# Side-chain preferences of a minibinder against a polymerase nucleotidyl transferase domain

## The starting design

The starting design was a helical minibinder of 74 residues, set against a helix and the C-terminal strand of its target, a polymerase nucleotidyl transferase domain-containing protein. All structures and changes in binding described here were computed, not measured.

Target sequence: MTKPRKTLERDIQRMVSRIVRRFRPERVILFGSHARGEGGPDSDVDLLVVMPVSGTKREKQLEVRRVLRGIRVPVDIIVTTPEDFEWRREVVGTIEYPAVKEGRLMYARA

Starting binder sequence: HYSREELLAVAAEFFKEKELVSPDDIPINARALVARYLGGGGAEEEDEEFDEIAALFDDDQLKAFEAFARKNLQ

Folding the sequences together gives this model.
Amino acid sequence: MTKPRKTLERDIQRMVSRIVRRFRPERVILFGSHARGEGGPDSDVDLLVVMPVSGTKREKQLEVRRVLRGIRVPVDIIVTTPEDFEWRREVVGTIEYPAVKEGRLMYARA
Amino acid sequence: HYSREELLAVAAEFFKEKELVSPDDIPINARALVARYLGGGGAEEEDEEFDEIAALFDDDQLKAFEAFARKNLQ
Repeated sequence: MTKPRKTLERDIQRMVSRIVRRFRPERVILFGSHARGEGGPDSDVDLLVVMPVSGTKREKQLEVRRVLRGIRVPVDIIVTTPEDFEWRREVVGTIEYPAVKEGRLMYARA
Repeated sequence: HYSREELLAVAAEFFKEKELVSPDDIPINARALVARYLGGGGAEEEDEEFDEIAALFDDDQLKAFEAFARKNLQ
């Protein structure tokens, strides 16, 4: 029991590192139950990745999931564009709104 | 030119002013950035989390930090 959170934190940091190195996003935000400190071992890790998209968001989400192969933690990837992120973060009902309000900012490009 | 203490302080300000991570994560990110910037990890027993954070900082991030440090250290 004393180390399960440390193993999960290591895996989350590994996910963020792979995403950042491959895609150079503007931001990666951890949200959902794990950001609230309520996540269990079966809870999905929810990651919001803010970056430009030239195809569809769904195609980009699949690309992101591919770099996470081998990390055996359930993950849900949401990709949003910088333009969408900026206005949606202020609109109740969007994914971006709670991600900003209660999420944990894991990375931002300086 | 800059001491480690000076770099740690300005790195913390860099993360805070640029809003690069959540505030609770500033200390470990500042330590990791300074370690990456100086080209050597500390001898302190940092785990894989520290190493993964240090790996986030590419040359562009290091250049941004250096520019910030020059502006904010005399």

Binder helix 3 ran along the target helix, presenting E48, E49, E52, I53 and L56 to the surface from R10 to V20. Binder loop residues L20 and S22 made backbone hydrogen bonds with the target strand at A108 and L105. Around these regions, binder D25 and D58 formed salt bridges with R104 and R24 respectively, while binder F14 and Q61 met the terminal A110.

## Helix 3 and the strand-pairing loop

Once E52D was introduced, the predicted interaction weakened sharply. Binder E52 had rested against target Q13 and R14 and hydrogen-bonded to S17. Aspartate keeps the charge but is one methylene shorter, so it may have lacked the reach in this setting, although the variant could not be placed reliably.

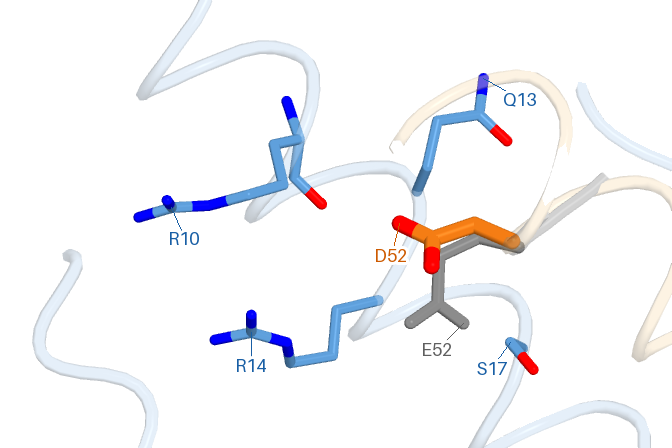
E52D overlaid on the starting pose, with the old side chain gray, the new one orange and target R10, Q13, R14 and S17 blue. Here and below, any dashes link polar atoms that lie close in one sampled model; the description keeps to bonds found in a majority of the models.

The modelled interaction between the target and the E48K variant suffered badly. Binder E48 had formed a salt bridge with target R10. No dependable complex emerged, but lysine would be expected to turn that attraction into repulsion.

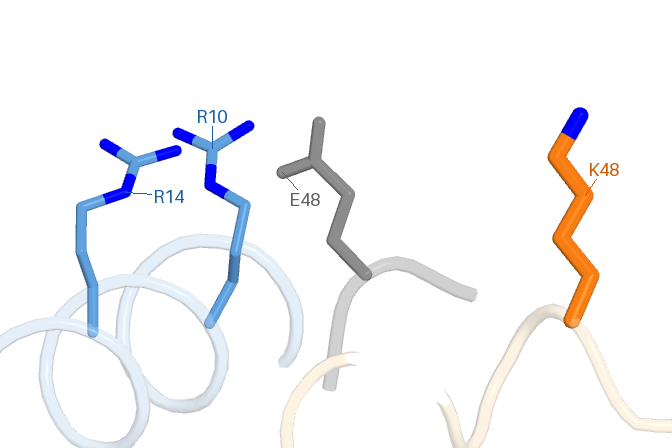
E48K overlaid on the starting pose, beside target R10 and R14.

The sequence containing L20F was predicted to bind far more loosely. Binder L20 had fitted against target A108 and A110 while its backbone paired with A108. The variant's placement was uncertain; a rigid aromatic ring may fit poorly so close to the strand.

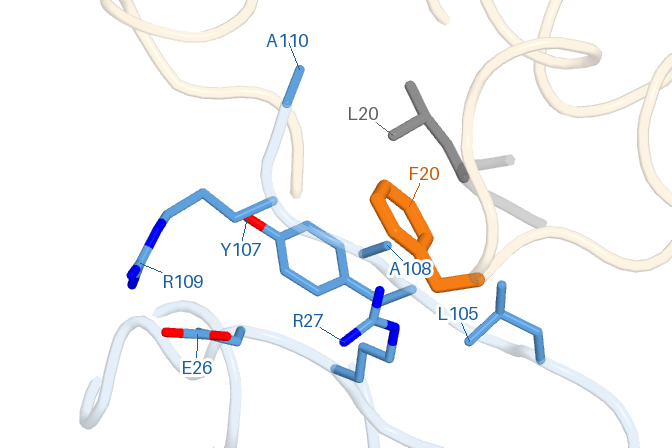
L20F overlaid on the starting pose, near target L105 and Y107 to A110.

A55D gave a large loss of predicted affinity. Binder A55, in helix 3, had only grazed target S17 and R21. An acid near arginine might seem attractive, yet no clear binding mode remained, perhaps because a larger, strongly solvated group was hard to accommodate there.

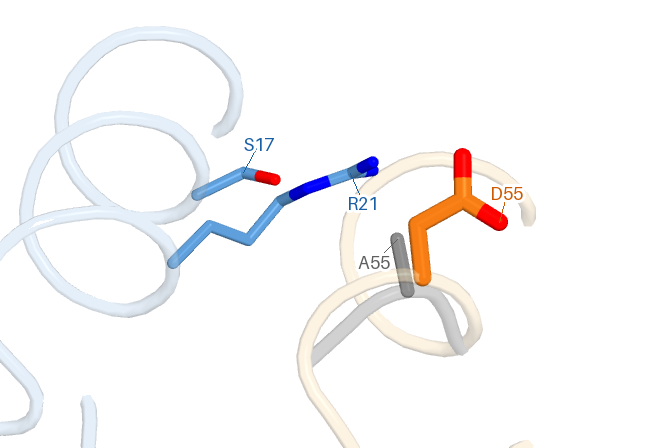
A55D overlaid on the starting pose, beside target S17 and R21.

With L56M, the predicted interaction strengthened greatly, and this variant became the current lead. Methionine kept leucine's contacts with target V16, S17, V20 and Y107 and added a backbone hydrogen bond to R24. Binder E52 gained a backbone hydrogen bond to S17 and binder A55 settled against R21, although Q61 lost its bond to target A108. The flexible, unbranched side chain plausibly let helix 3 seat better on this largely hydrophobic patch.

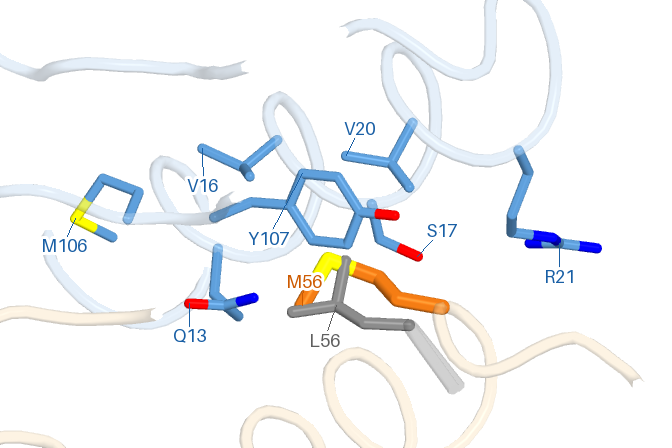
L56M among target V16, S17, V20 and Y107.

The computed interaction of the E52F/M56V variant suffered heavily relative to the current lead, and its pose was unresolved. Phenylalanine removed the carboxylate that had bonded to target S17, while valine offered a short, β-branched side chain to the V16, V20 and Y107 patch. Either mutation could have been responsible.

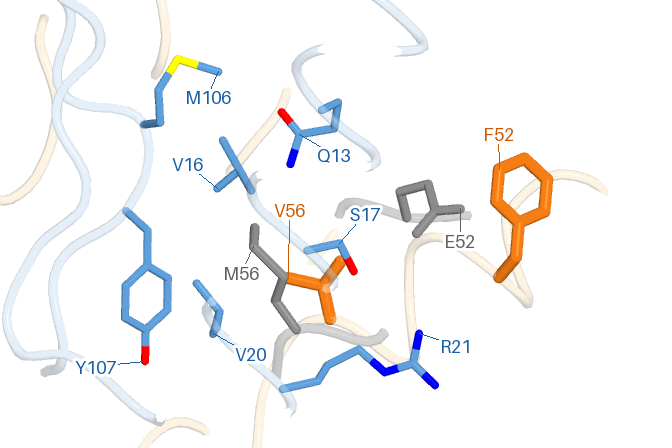
E52F/M56V overlaid on the lead's pose, with target Q13, V16, S17, V20 and Y107.

The sequence carrying E52D on the M56 background was predicted to bind much more loosely than the current lead. Binder E52 had contacted target Q13, R14 and S17, and shortening it again left no trustworthy pose. M56 alone did not make aspartate acceptable.

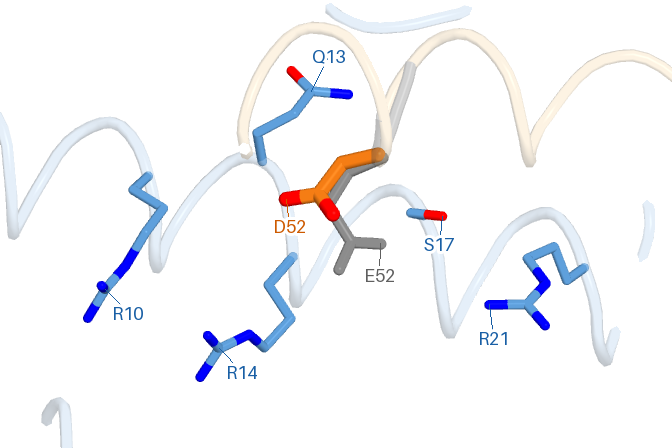
E52D overlaid on the lead's pose, near target Q13, R14 and S17.

L20M brought a steep fall in predicted affinity. The variant had no well-defined placement, even though methionine is hydrophobic and similar in size to leucine. The contact with target A108 and A110 therefore seemed to depend on leucine's branched shape.

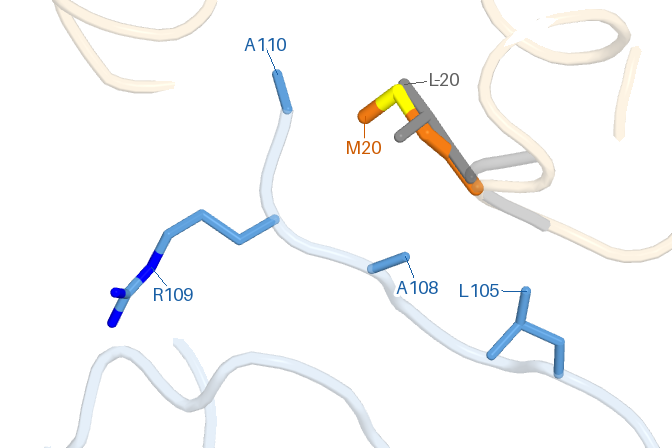
L20M beside target L105, A108, R109 and A110.

Once L20S was introduced, the modelled interaction weakened severely and the binder's position became uncertain. Serine could in principle retain the backbone bond to target A108, but offers little nonpolar surface to A108 and A110. Aromatic, flexible and small polar replacements had all fared poorly, suggesting a specific fit for leucine.

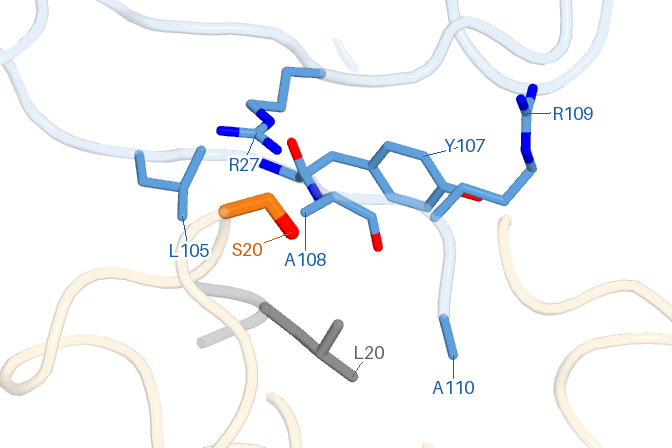
L20S overlaid on the lead's pose, near target L105 and Y107 to A110.

## Helix 2 and the arginine-rich surface

The predicted interaction benefited from D25L/E48S, and both mutations joined M56 in the current lead. In helix 2, L25 gave up the salt bridge to target R104 and lay against R104 and M106, while neighbouring binder D24 took over the charge pairing. S48 still touched target R10 but lacked the salt bridges that E48 had by then made with R10 and R14. Adding a nonpolar contact while keeping R104 paired may explain the gain, though the mutations were not tested separately.

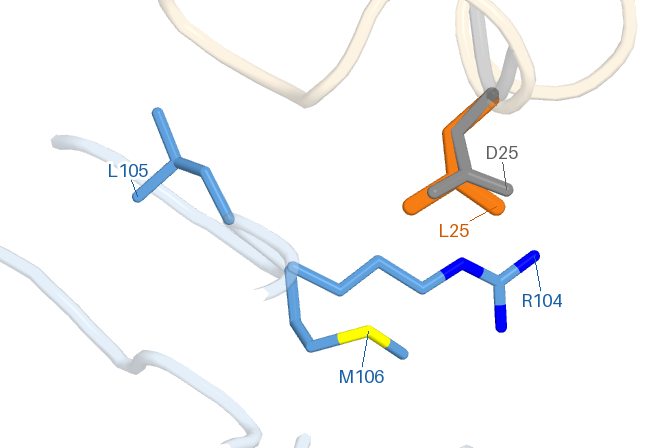
D25L beside target R104, L105 and M106.

The sequence containing E52D, now alongside L25, S48 and M56, was predicted to bind more tightly and became the current lead. D52 lost glutamate's contact with target Q13 and its side-chain hydrogen bond to S17, but kept the backbone bond and formed a salt bridge with R14. Binder E49 also no longer lay near the like-charged target E9. Because the same mutation had twice been damaging, its value appeared to depend on context; D25L/E48S may have allowed a seating in which the shorter acid could engage R14.

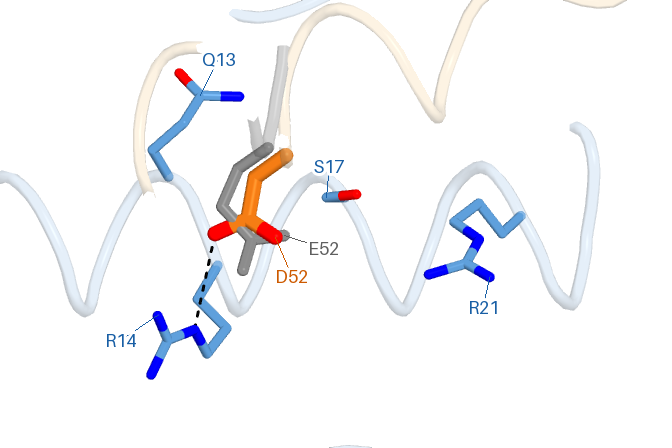
E52D among target Q13, R14, S17 and R21.

## The hydrophobic patch and the interface margins

The reversion M56L produced a large loss of predicted affinity. Leucine still met target V16, S17, V20 and Y107, but the backbone hydrogen bond to R24 disappeared, as did the close packing of binder D58 against R24. This supported the inference that methionine helped position the end of helix 3.

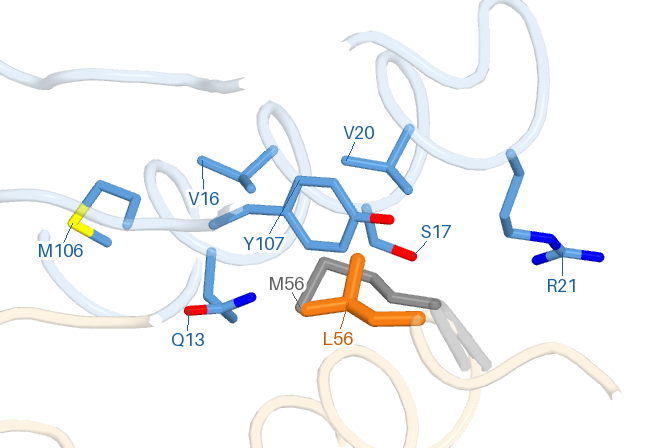
M56L among target V16, S17, V20 and Y107.

With V21Y/D52E, the computed interaction weakened greatly, leaving no convincing pose. Binder loop residue V21 had only brushed target L105, M106 and Y107, and tyrosine may have crowded the strand. D52E also undid the aspartate that had paired with target R14, so the loss could not be assigned to either mutation.

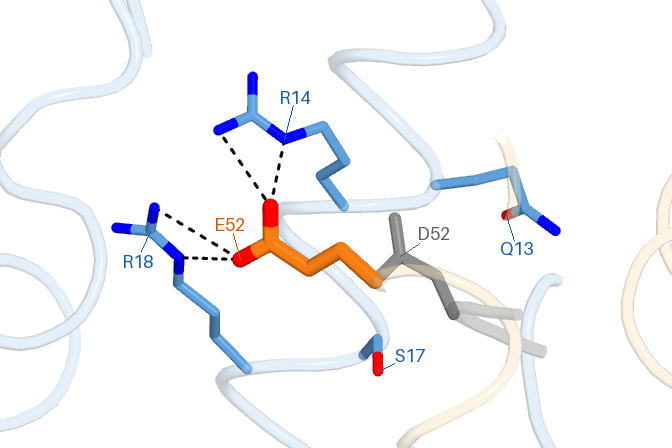
D52E near target Q13, R14, S17 and R18.

The modelled interaction was essentially unaffected by S48E, and the current lead kept serine. Binder S48, which in this lead hydrogen-bonded to target R14, gave way to a salt bridge with the same arginine. Either polar contact seemed adequate, hinting that D25L had contributed more to the earlier paired gain, although the background had since changed.

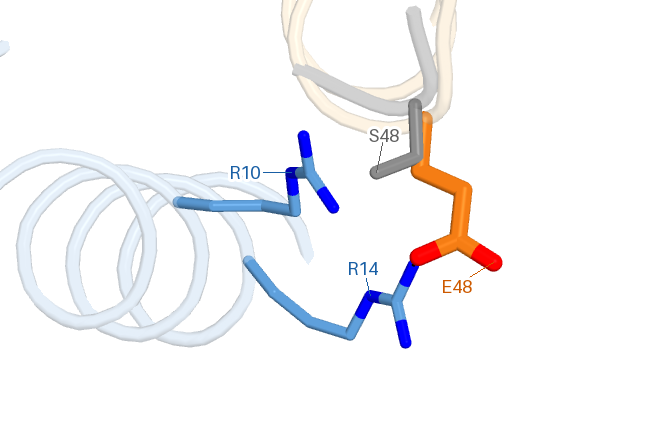
S48E beside target R10 and R14.

The sequence containing L20F/I53L was predicted to bind far more loosely and could not be positioned with confidence. Binder L20 had contacted target A108 and A110, and I53 in helix 3 had leaned on Q13. L20F had been damaging alone and might account for the result, leaving the effect of I53L unknown.

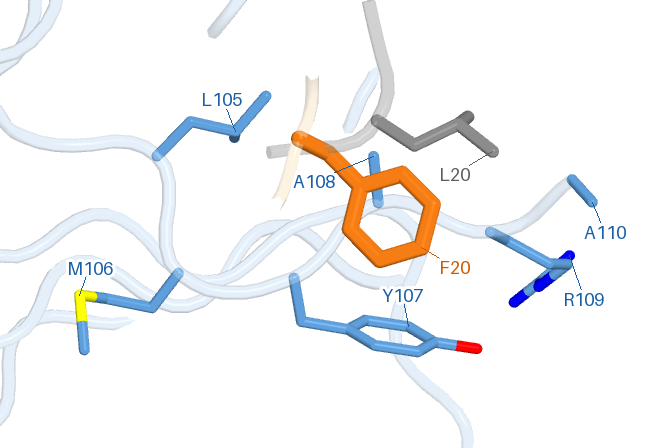
L20F along the target segment from L105 to A110.

D47Y/Q61V lowered predicted affinity and was not retained. Binder D47, in the loop before helix 3, had formed a salt bridge with target R10, which tyrosine scarcely touched. In helix 4, Q61 had contacted target A110 and hydrogen-bonded to its backbone, whereas valine made no persistent contact. Both lost polar interactions may have contributed.

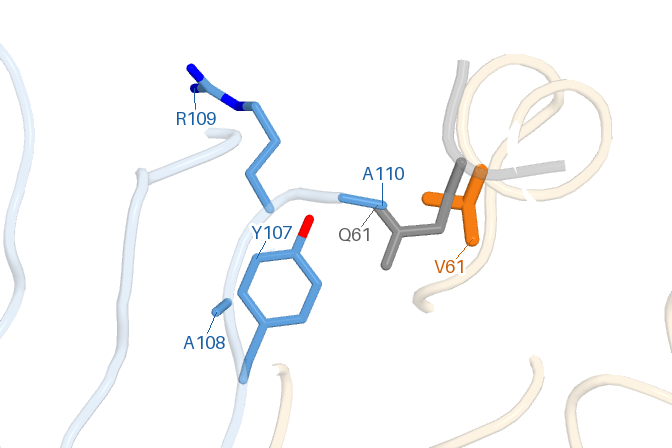
Q61V near target Y107, A108, R109 and A110.

## What the target favors

The best design overall carried D25L/E48S/E52D/L56M. It was predicted to bind far better than the starting design, with a confidently modelled interface.

Final binder sequence: HYSREELLAVAAEFFKEKELVSPDLIPINARALVARYLGGGGAEEEDSEFDDIAAMFDDDQLKAFEAFARKNLQ

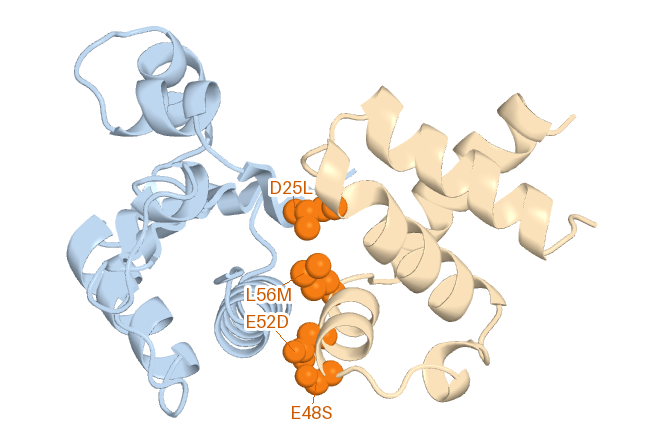
The final complex, with the target pale blue, the binder pale orange and side chains differing from the start as orange spheres.

The predictions favored two closely fitted hydrophobic anchors on the binder: leucine at position 20, where the loop paired with the target strand, and methionine at 56, against target V16, V20 and Y107. Leucine at 25 appeared to suit target M106 and R104, with binder D24 supplying the countercharge.

Acidic binder residues at 47, 52 and 58 met target R10, R14 and R24. The preferred length at 52 depended on the background, being glutamate before D25L/E48S and aspartate afterwards. Position 48 accepted serine or glutamate in the final background, and glutamine at 61 provided a hydrogen bond to target A110.

The predictions argued against replacing binder L20, returning to leucine at 56, placing lysine at 48 among the target's arginines, or exchanging the small A55 for aspartate. Aromatic residues at 21, 47 or 52 and valine at 56 or 61 also looked unfavorable, although that evidence came only from paired mutations.